# Designing a minibinder against a putative Rhizobium HTH regulator

The site on this putative helix-turn-helix (HTH) transcriptional regulator from Rhizobium posed a mixed chemical problem. A 65-residue minibinder had to satisfy the backbone of an exposed strand edge while covering a hydrophobic, aromatic-rich surface bordered by charged groups. All structures and binding effects here, however plausible, were computed and not measured.

Target sequence: MRSFGLCEERGRGLDKSLIEIEAQHLPAPDFISSENSMRVVLFAPKSFAQMSKAEKLRACFFHCVLRWFTHDYMSNATLRERFSLPPEEYQAVSAIIAESIKFDRIAPADPDQGRRNARYVPYWAA

Starting binder: QEPIEVIDIDMDDEILSRLSPEGRRNYEIFKKHSDSDSDDDDRINALALLVVIELLSKGLIRFSR

Here is the predicted structure of the unmutated complex.
């Protein structure tokens, strides 16, 4: 028997906002402060081929942070899916991950992890 | 690249009072350092993201789409 009162739908408004950001493959948003406000700037969707290296690195970091806050990890597979890339592109995605680690924006979840099923977290969580 | 949507969030006293202590701290750090061209721009953006996620999760803001 299934009870809808006990089967939590994930945070309804929040889930839609997160899904919209990643499902549309938006570049990472910008955040701008003014005296008593915050401005969130959303950009037009881009394919992986259209994104610059800097945009790919920011998208990687943003994806990693979103996964962390939804109690999950980033992996090559999740980031590849975020970029709408097929499995044969795993090395292109691994290069982005490696560069993100080099710039201290993300870190391995376990420093002793092997390459298979490697998981990544934002730099502050390692 | 051209922005498709710009959302301005009024961070008034009511909004700030509903943030967690950590959320308020994150907002104050973002506010203080948001104009910096320092090496920590991604860190500052991460703090802003955390604030926005908290506001969304509490129903205090929503995106129009």
């Amino acid at each position: 028997m299934r009870s809808f009162g006990l089967c939590e739908e994930r945070g309804r408004g929040l889930d839609k906002s997160l899904i919209e950001i990643e499902a549309q493959h938006l570049p990472a948003p910008d955040f701008i402060s003014s005296e008593n406000s915050m401005r969130v700037v959303l950009f037009a969707p881009k394919s992986f081929a259209q994104m610059s290296k800097a945009e790919k690195l920011r998208a990687c970091f943003f994806h990693c942070v979103l996964r962390w806050f939804t109690h999950d990890y980033m992996s090559n597979a999740t980031l590849r899916e975020r970029f709408s890339l097929p499995p044969e592109e795993y090395q292109a995605v691994s290069a982005i991950i490696a560069e993100s680690i080099k710039f201290d924006r993300i870190a391995p979840a376990d420093p002793d992890q092997g390459r298979r099923n490697a998981r990544y977290v934002p730099y502050w969580a390692a | 690249q051209e922005p498709i949507e710009v959302i301005d969030i009024d961070m008034d006293d009511e909004i700030l009072s509903r943030l967690s202590p950590e959320g308020r701290r994150n907002y104050e750090i973002f506010k203080k350092h948001s104009d910096s061209d320092s090496d920590d721009d991604d860190r500052i953006n991460a703090l802003a993201l955390l604030v926005v996620i908290e506001l969304l999760s509490k129903g205090l803001i929503r995106f129009s789409r």

The starting binder paired its first strand with the target's strand and laid its third helix across the aromatic surface. Each mutant was made from the incumbent, the best design so far, and compared with it. Changes always refer to binder residues.

## 1. Valine 6 to aspartate, alanine 46 to tyrosine

Provided both changes were present, the binder's hold was predicted to loosen. On the strand, Asp6 lay against target Arg39 as valine had, without forming a salt bridge. In the third helix, Tyr46 reached beyond target Phe61 to Phe62 and hydrogen-bonded to Arg105. However, binder Leu50 left target Phe69 and binder Asp39 lost its bond to Arg105, so the ring may have displaced its neighbors.

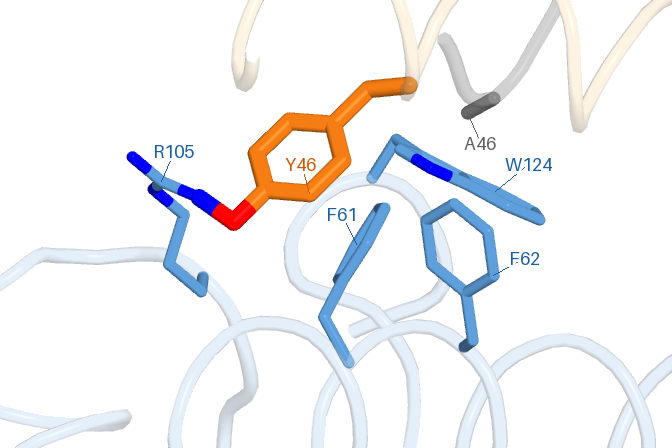
Alanine 46 to tyrosine near target Phe61, Phe62, Arg105 and Trp124, with the old side chain gray, the new one orange and target residues blue. In every panel, a dashed line is a polar contact in that particular model; the text follows the consensus of the predictions, so the two can differ.

## 2. Serine 34 to alanine

Carrying this change, the binder was essentially unchanged in predicted binding. Loop residue Ser34 had rested on target Ser33, which alanine only grazed, suggesting that this contact contributed little.

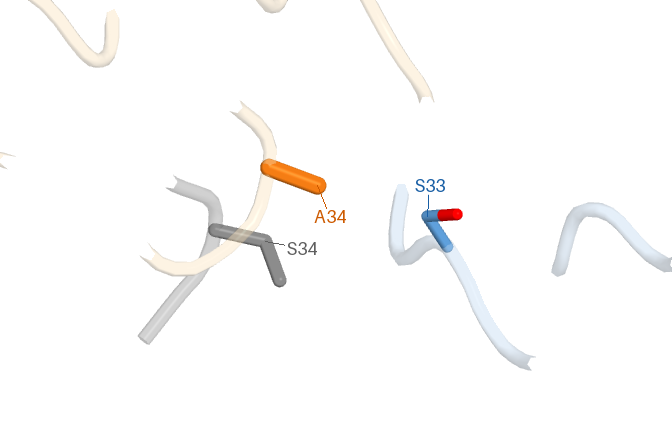
Serine 34 to alanine beside target Ser33.

## 3. Aspartate 39 to serine, leucine 56 to phenylalanine

This pair was a probable wash for binding. The binder's loop lost its backbone hydrogen bond to target Arg105 at position 39, while Phe56 in the third helix met target Leu14 just as leucine had. The larger ring found no additional partner.

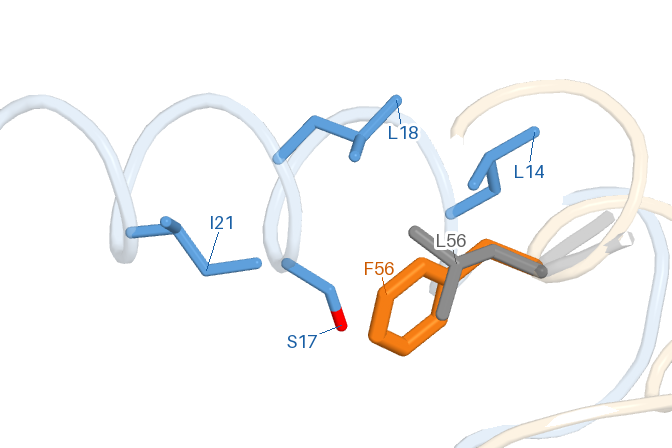
Leucine 56 to phenylalanine near target Leu14, Ser17, Leu18 and Ile21.

## 4. Isoleucine 7 to arginine

With this change present, the modelled grip held steady. Arg7 gave up packing on target Leu42 but kept the backbone bond to Val40, which probably mattered more than the side chain. Binder Asp39 and Asp42 also lost hold of target Arg105 at no evident cost.

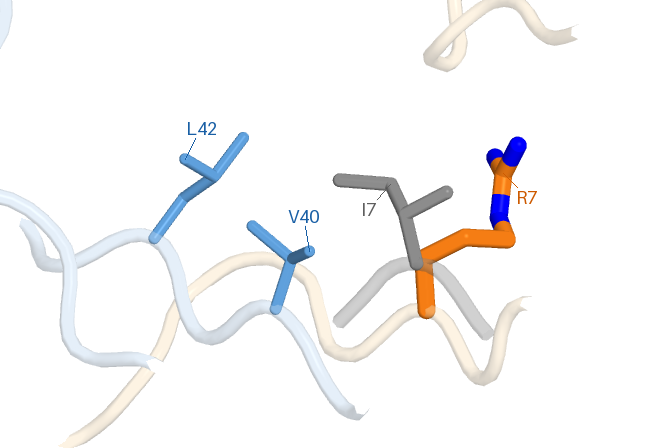
Isoleucine 7 to arginine beside target Val40 and Leu42.

## 5. Isoleucine 7 to valine, aspartate 10 to proline

Carrying both changes, the binder improved in predicted binding and became the incumbent. Val7 kept the backbone bond to target Val40 but no longer reached Leu42. Pro10, like aspartate, only brushed target Asn36 and Ser37. Elsewhere, binder Ile53 gained target Leu18 and binder Phe63 gained Leu42. Proline may have stiffened the strand's end, although the local contacts did not explain the gain.

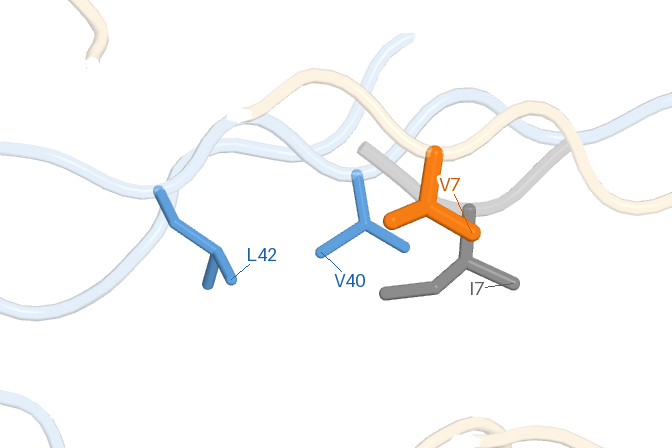
Isoleucine 7 to valine beside target Val40 and Leu42.

## 6. Glutamine 1 to isoleucine, asparagine 45 to isoleucine

These changes amounted to a large probable impairment. At the binder's tip, Ile1 kept target Phe43 but lost Pro27. In the third helix, Ile45 kept target Phe31 but lost Phe62. A β-branched hydrophobe may have fitted poorly near target Asp30 and Arg58, but neither change was tested alone.

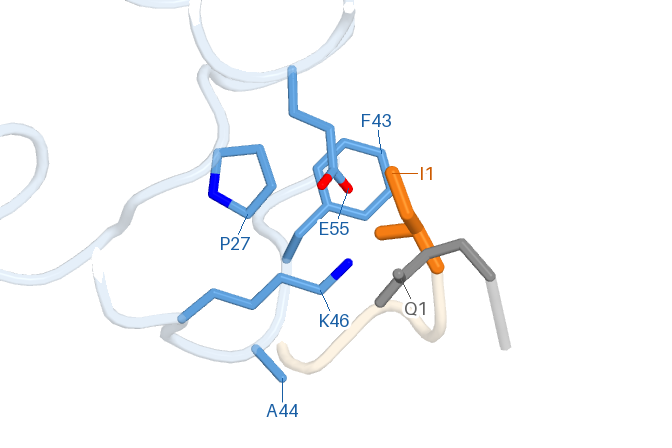
Glutamine 1 to isoleucine near target Pro27, Phe43, Ala44, Lys46 and Glu55.

## 7. Proline 3 to valine

Provided valine was present, the hold was expected to tighten, and this mutant became the incumbent. Just ahead of the binder's strand, proline had touched target Val41, whereas valine covered both Val41 and Phe43. Binder Glu2 also settled against target Ala44. Valine favors an extended backbone, which plausibly helped it fit this hydrophobic stretch.

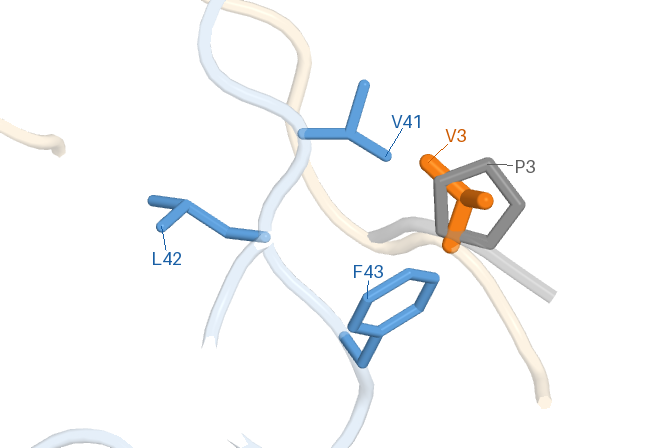
Proline 3 to valine beside target Val41, Leu42 and Phe43.

## 8. Glutamate 5 to arginine, asparagine 45 to glutamine

Carrying this pair, the binder improved in computed binding, and both changes were kept. Arg5 preserved the backbone bond and packing with target Leu42. Gln45 still lay on target Phe31 and Phe62, and its longer reach added hydrogen bonds to Arg58 and the Phe31 backbone. Binder Asp41 also formed a salt bridge with Arg58. The new polar contacts looked favorable, but the credit could not be divided.

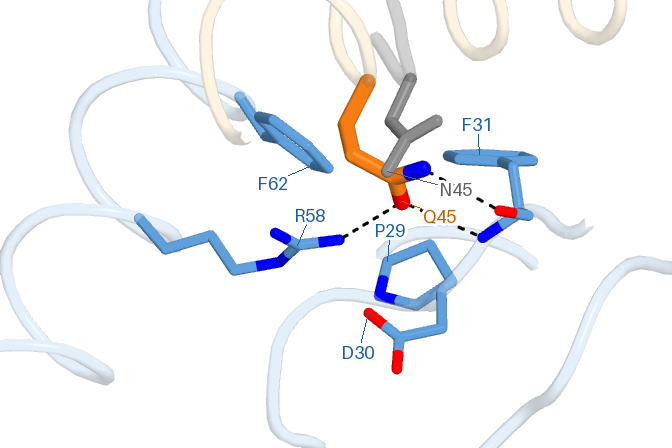
Asparagine 45 to glutamine among target Pro29, Asp30, Phe31, Arg58 and Phe62.

## 9. Alanine 48 to leucine, leucine 50 to isoleucine

The prediction for these third-helix changes was a severe impairment. Leu48 added target Met38 to its contact with Phe31, but binder Phe30 lost both of those partners and binder Tyr27 lost Met38. Ile50 traded target Val65 for Phe69 while keeping Trp124. Leucine may have crowded the second helix away from the target, though branching at position 50 could also have hurt.

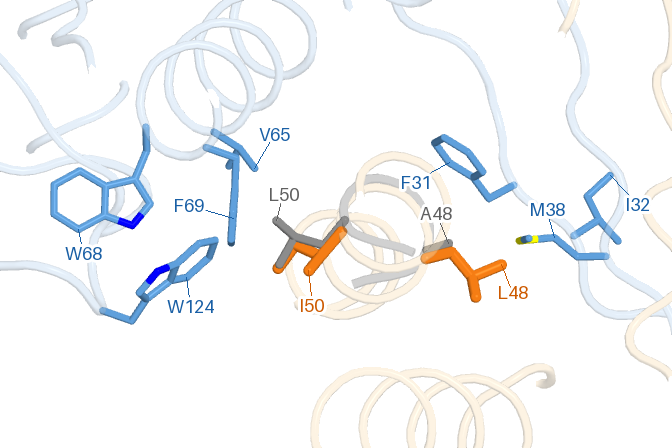
Alanine 48 to leucine and leucine 50 to isoleucine near target Phe31, Met38, Val65, Phe69 and Trp124.

## 10. Glutamine 45 to glycine, serine 57 to alanine

With both present, the hold was predicted to stay about the same. Gly45 surrendered the hydrogen bonds and nearly all the packing at target Phe31, Arg58 and Phe62. Further along the helix, Ala57 kept target Phe69 but lost Leu14. Binder Leu49 and Leu56 gained target Leu66 and Ile21, respectively, perhaps compensating. The glutamine's bonds thus appeared dispensable.

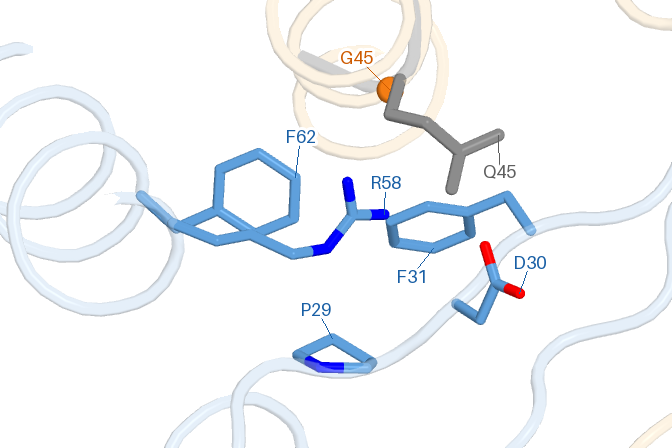
Glutamine 45 to glycine near target Asp30, Phe31, Arg58 and Phe62.

## 11. Isoleucine 9 to phenylalanine, alanine 48 to aspartate

Carrying these changes, the binder was heavily impaired in modelled binding. Phe9 kept the strand's backbone bond to target Met38 and added packing on Met38 and Val40. Asp48 put a carboxylate against target Phe31, where burying a charge would be costly. Binder Phe30 again lost Phe31, suggesting that position 48 had little spare room, although Phe9 may have shared the blame.

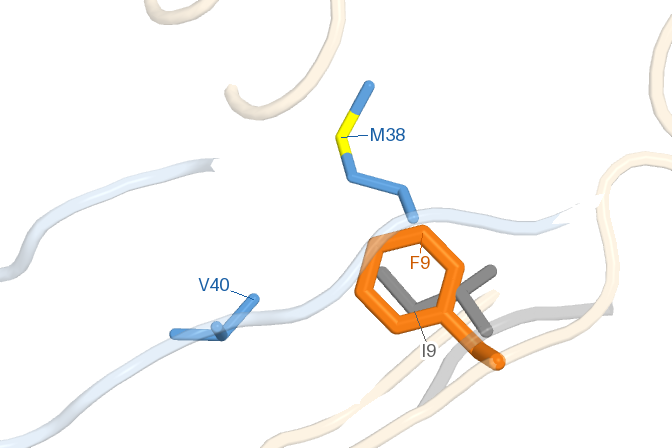
Isoleucine 9 to phenylalanine beside target Met38 and Val40.

## 12. Leucine 49 to serine, glutamate 54 to phenylalanine

This pair brought a large probable impairment, and the mutant could not be placed reliably on the target. Leu49 had sat among target Phe31, Phe62 and Val65, whereas Glu54 had only skimmed Phe69. Putting a small polar group in that hydrophobic center was the likelier cause, though it was not isolated.

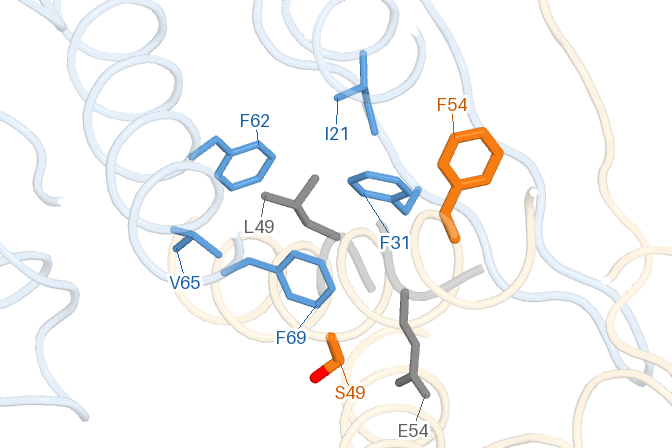
Leucine 49 to serine and glutamate 54 to phenylalanine, laid onto the earlier design's pose near target Ile21, Phe31, Phe62, Val65 and Phe69.

## 13. Glutamate 54 to methionine, serine 57 to tyrosine

Provided both were present, the expected hold remained similar. Met54 found no lasting partner, and Tyr57 kept target Leu14 but lost Phe69. The binder shifted position and binder Ala46 left target Trp124, so extra bulk on this part of the helix seemed to bring only rearrangement.

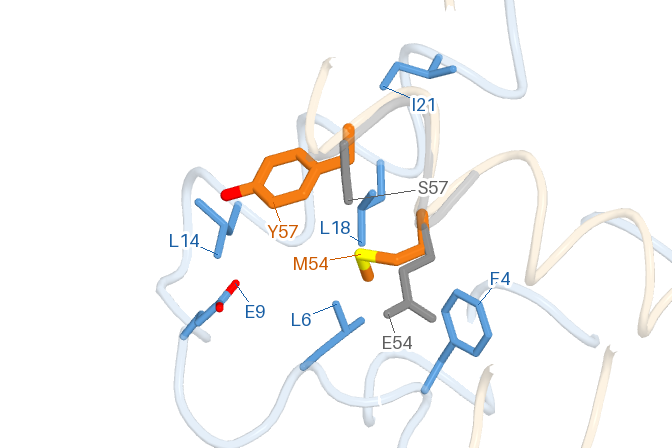
Glutamate 54 to methionine and serine 57 to tyrosine, with the old binder laid onto the new pose, near target Leu14, Leu18 and Ile21.

## 14. Isoleucine 53 to alanine, phenylalanine 63 to leucine

Carrying both changes, the binder improved in predicted binding and replaced the incumbent. Ala53 kept target Phe69 but released Leu18 and Leu66. In the terminal loop, Leu63 kept target Val40 and exchanged Ile21 for Glu20, to which its backbone hydrogen-bonded. Binder Leu49 gained target Leu66, Leu50 gained Phe69, and Leu56 gained Ser17. Together, the smaller side chains may have let the helix seat more closely.

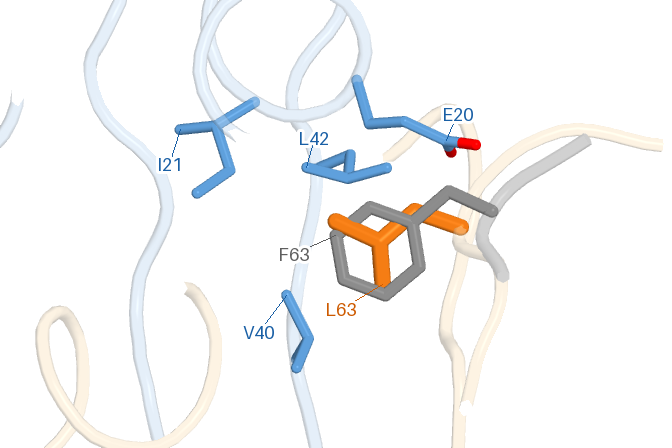
Phenylalanine 63 to leucine near target Glu20, Ile21, Val40 and Leu42.

## 15. Glutamate 2 to arginine, valine 7 to isoleucine

This combination was a probable wash for affinity. Despite the charge reversal, Arg2 kept the backbone bond and packing with target Ala44. Ile7 regained target Leu42 without evident benefit, again suggesting that this position worked mainly through its backbone.

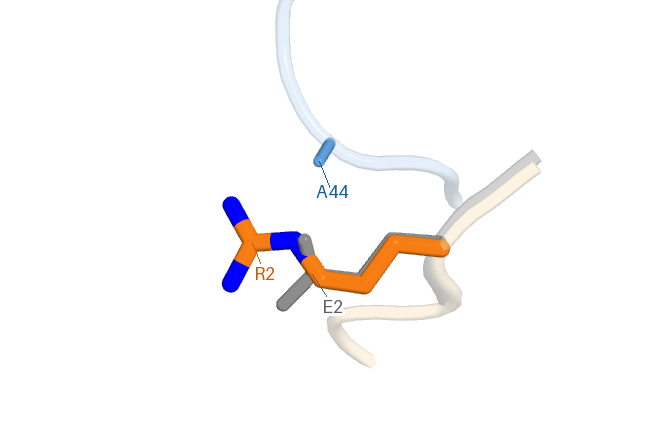
Glutamate 2 to arginine beside target Ala44.

## 16. Glutamate 2 to glutamine, phenylalanine 30 to leucine

With these changes present, the computed grip loosened. Gln2 kept its backbone bond to target Ala44 but lost the packing. In the second helix, Phe30 had spanned target Phe31, Ile32, Ser33 and Met38, whereas leucine reached only Met38. Since position 2 had tolerated arginine, losing the broad ring was the likelier cause.

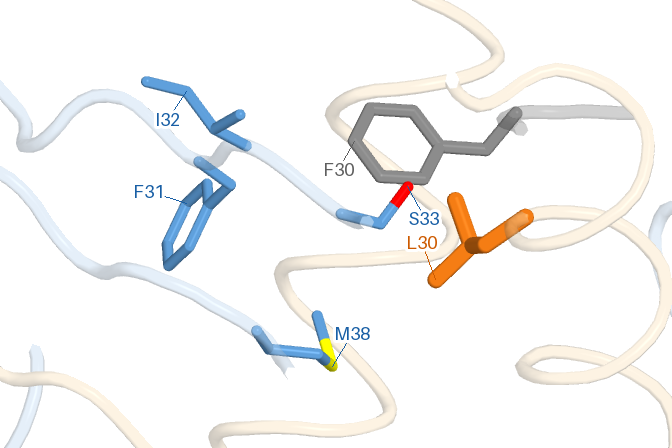
Phenylalanine 30 to leucine against target Phe31, Ile32, Ser33 and Met38.

## 17. Aspartate 40 to asparagine, glutamine 45 to glutamate

Carrying this pair, the binder was about level with the incumbent in predicted binding. Loop position 40 had no stable target contact in either form. Glu45 made a salt bridge with target Arg58 but lost Phe31 and approached the like-charged Asp30, so attraction and repulsion may have cancelled.

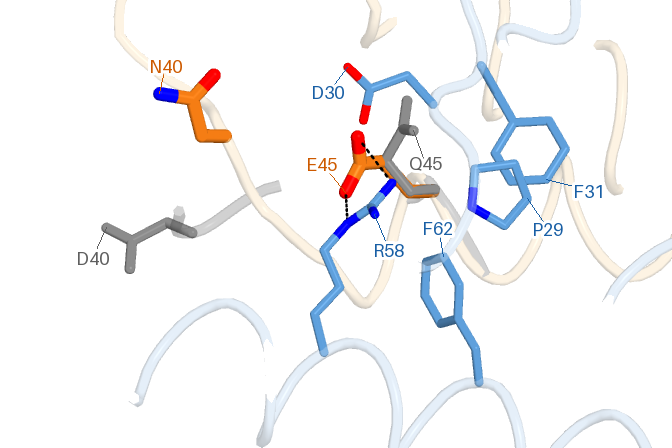
Aspartate 40 to asparagine and glutamine 45 to glutamate, with target Asp30, Phe31, Arg58 and Phe62.

## 18. Alanine 46 to glutamine, glutamate 54 to tyrosine

The modelled effect on binding was a severe impairment. Gln46 kept target Phe61 but lost Trp124, and Tyr54 lost the glutamate's contact with target Phe69. The binder moved, and its Leu50 left target Trp68. As with tyrosine earlier, a larger residue at position 46 may have pried the helix away, though Tyr54 could also have contributed.

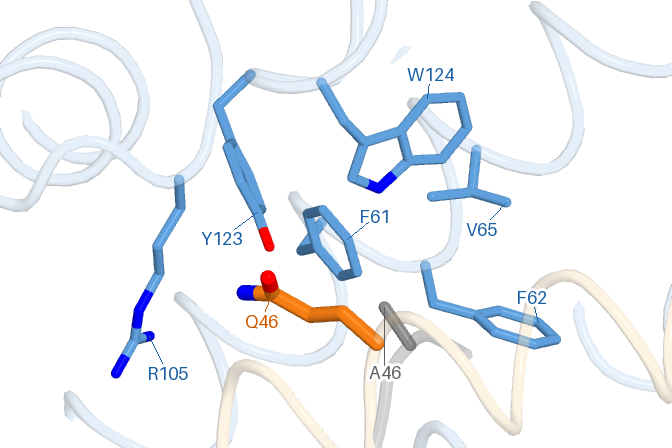
Alanine 46 to glutamine near target Phe61, Phe62, Arg105 and Trp124.

## 19. Isoleucine 4 to asparagine, lysine 31 to leucine

Provided both were present, the hold was expected to stay much the same. Asn4 kept the backbone bond to target Leu42 and contact with Phe43, trading packing on Leu42 and Ala44 for His25. In the second helix, Leu31 grazed target Ser33 as lysine had. The intact strand pairing probably explained the tolerance.

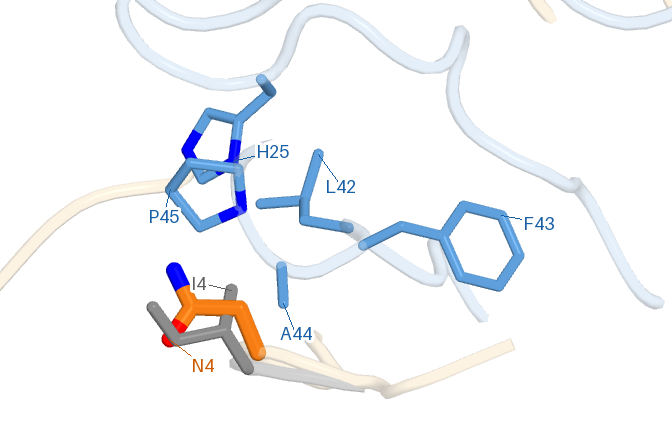
Isoleucine 4 to asparagine near target His25, Leu42, Phe43 and Ala44.

## The final design and what the target favored

Mutant 14 was the best design, combining the changes from mutants 5, 7, 8 and 14. It had a confidently modelled interface and far better predicted binding than the start.

Final binder: QEVIRVVDIPMDDEILSRLSPEGRRNYEIFKKHSDSDSDDDDRIQALALLVVAELLSKGLIRLSR

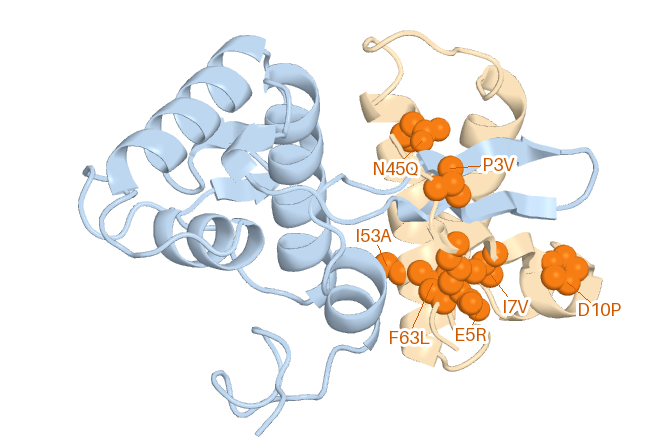
The whole final complex, with the target pale blue, the binder pale orange and side chains that differ from the start as orange spheres.

The predictions favored continuous backbone pairing from binder positions 2 to 11 along target residues 36 to 44. Side chains at positions 2, 4 and 7 could vary, while valine at position 3, covering target Val41 and Phe43, gave the only improvement traced to a single change.

On the helical face, the predictions favored leucines at binder positions 49 and 50 against the target's hydrophobic cluster, and phenylalanine at position 30 across target Phe31 and Met38. Alanines at 46 and 48 apparently let those residues seat, and alanine 53 paired well with leucine 63. Position 45 suited glutamine but also tolerated glycine or glutamate.

Judging from paired changes, the things to avoid were bulk at 46 or 48, charge at 48, a small polar residue at 49, a smaller side chain at 30, and possibly isoleucine at 45 or an aromatic ring at 54. Polar contacts with target Arg58 and Arg105 appeared to matter less than close hydrophobic fit.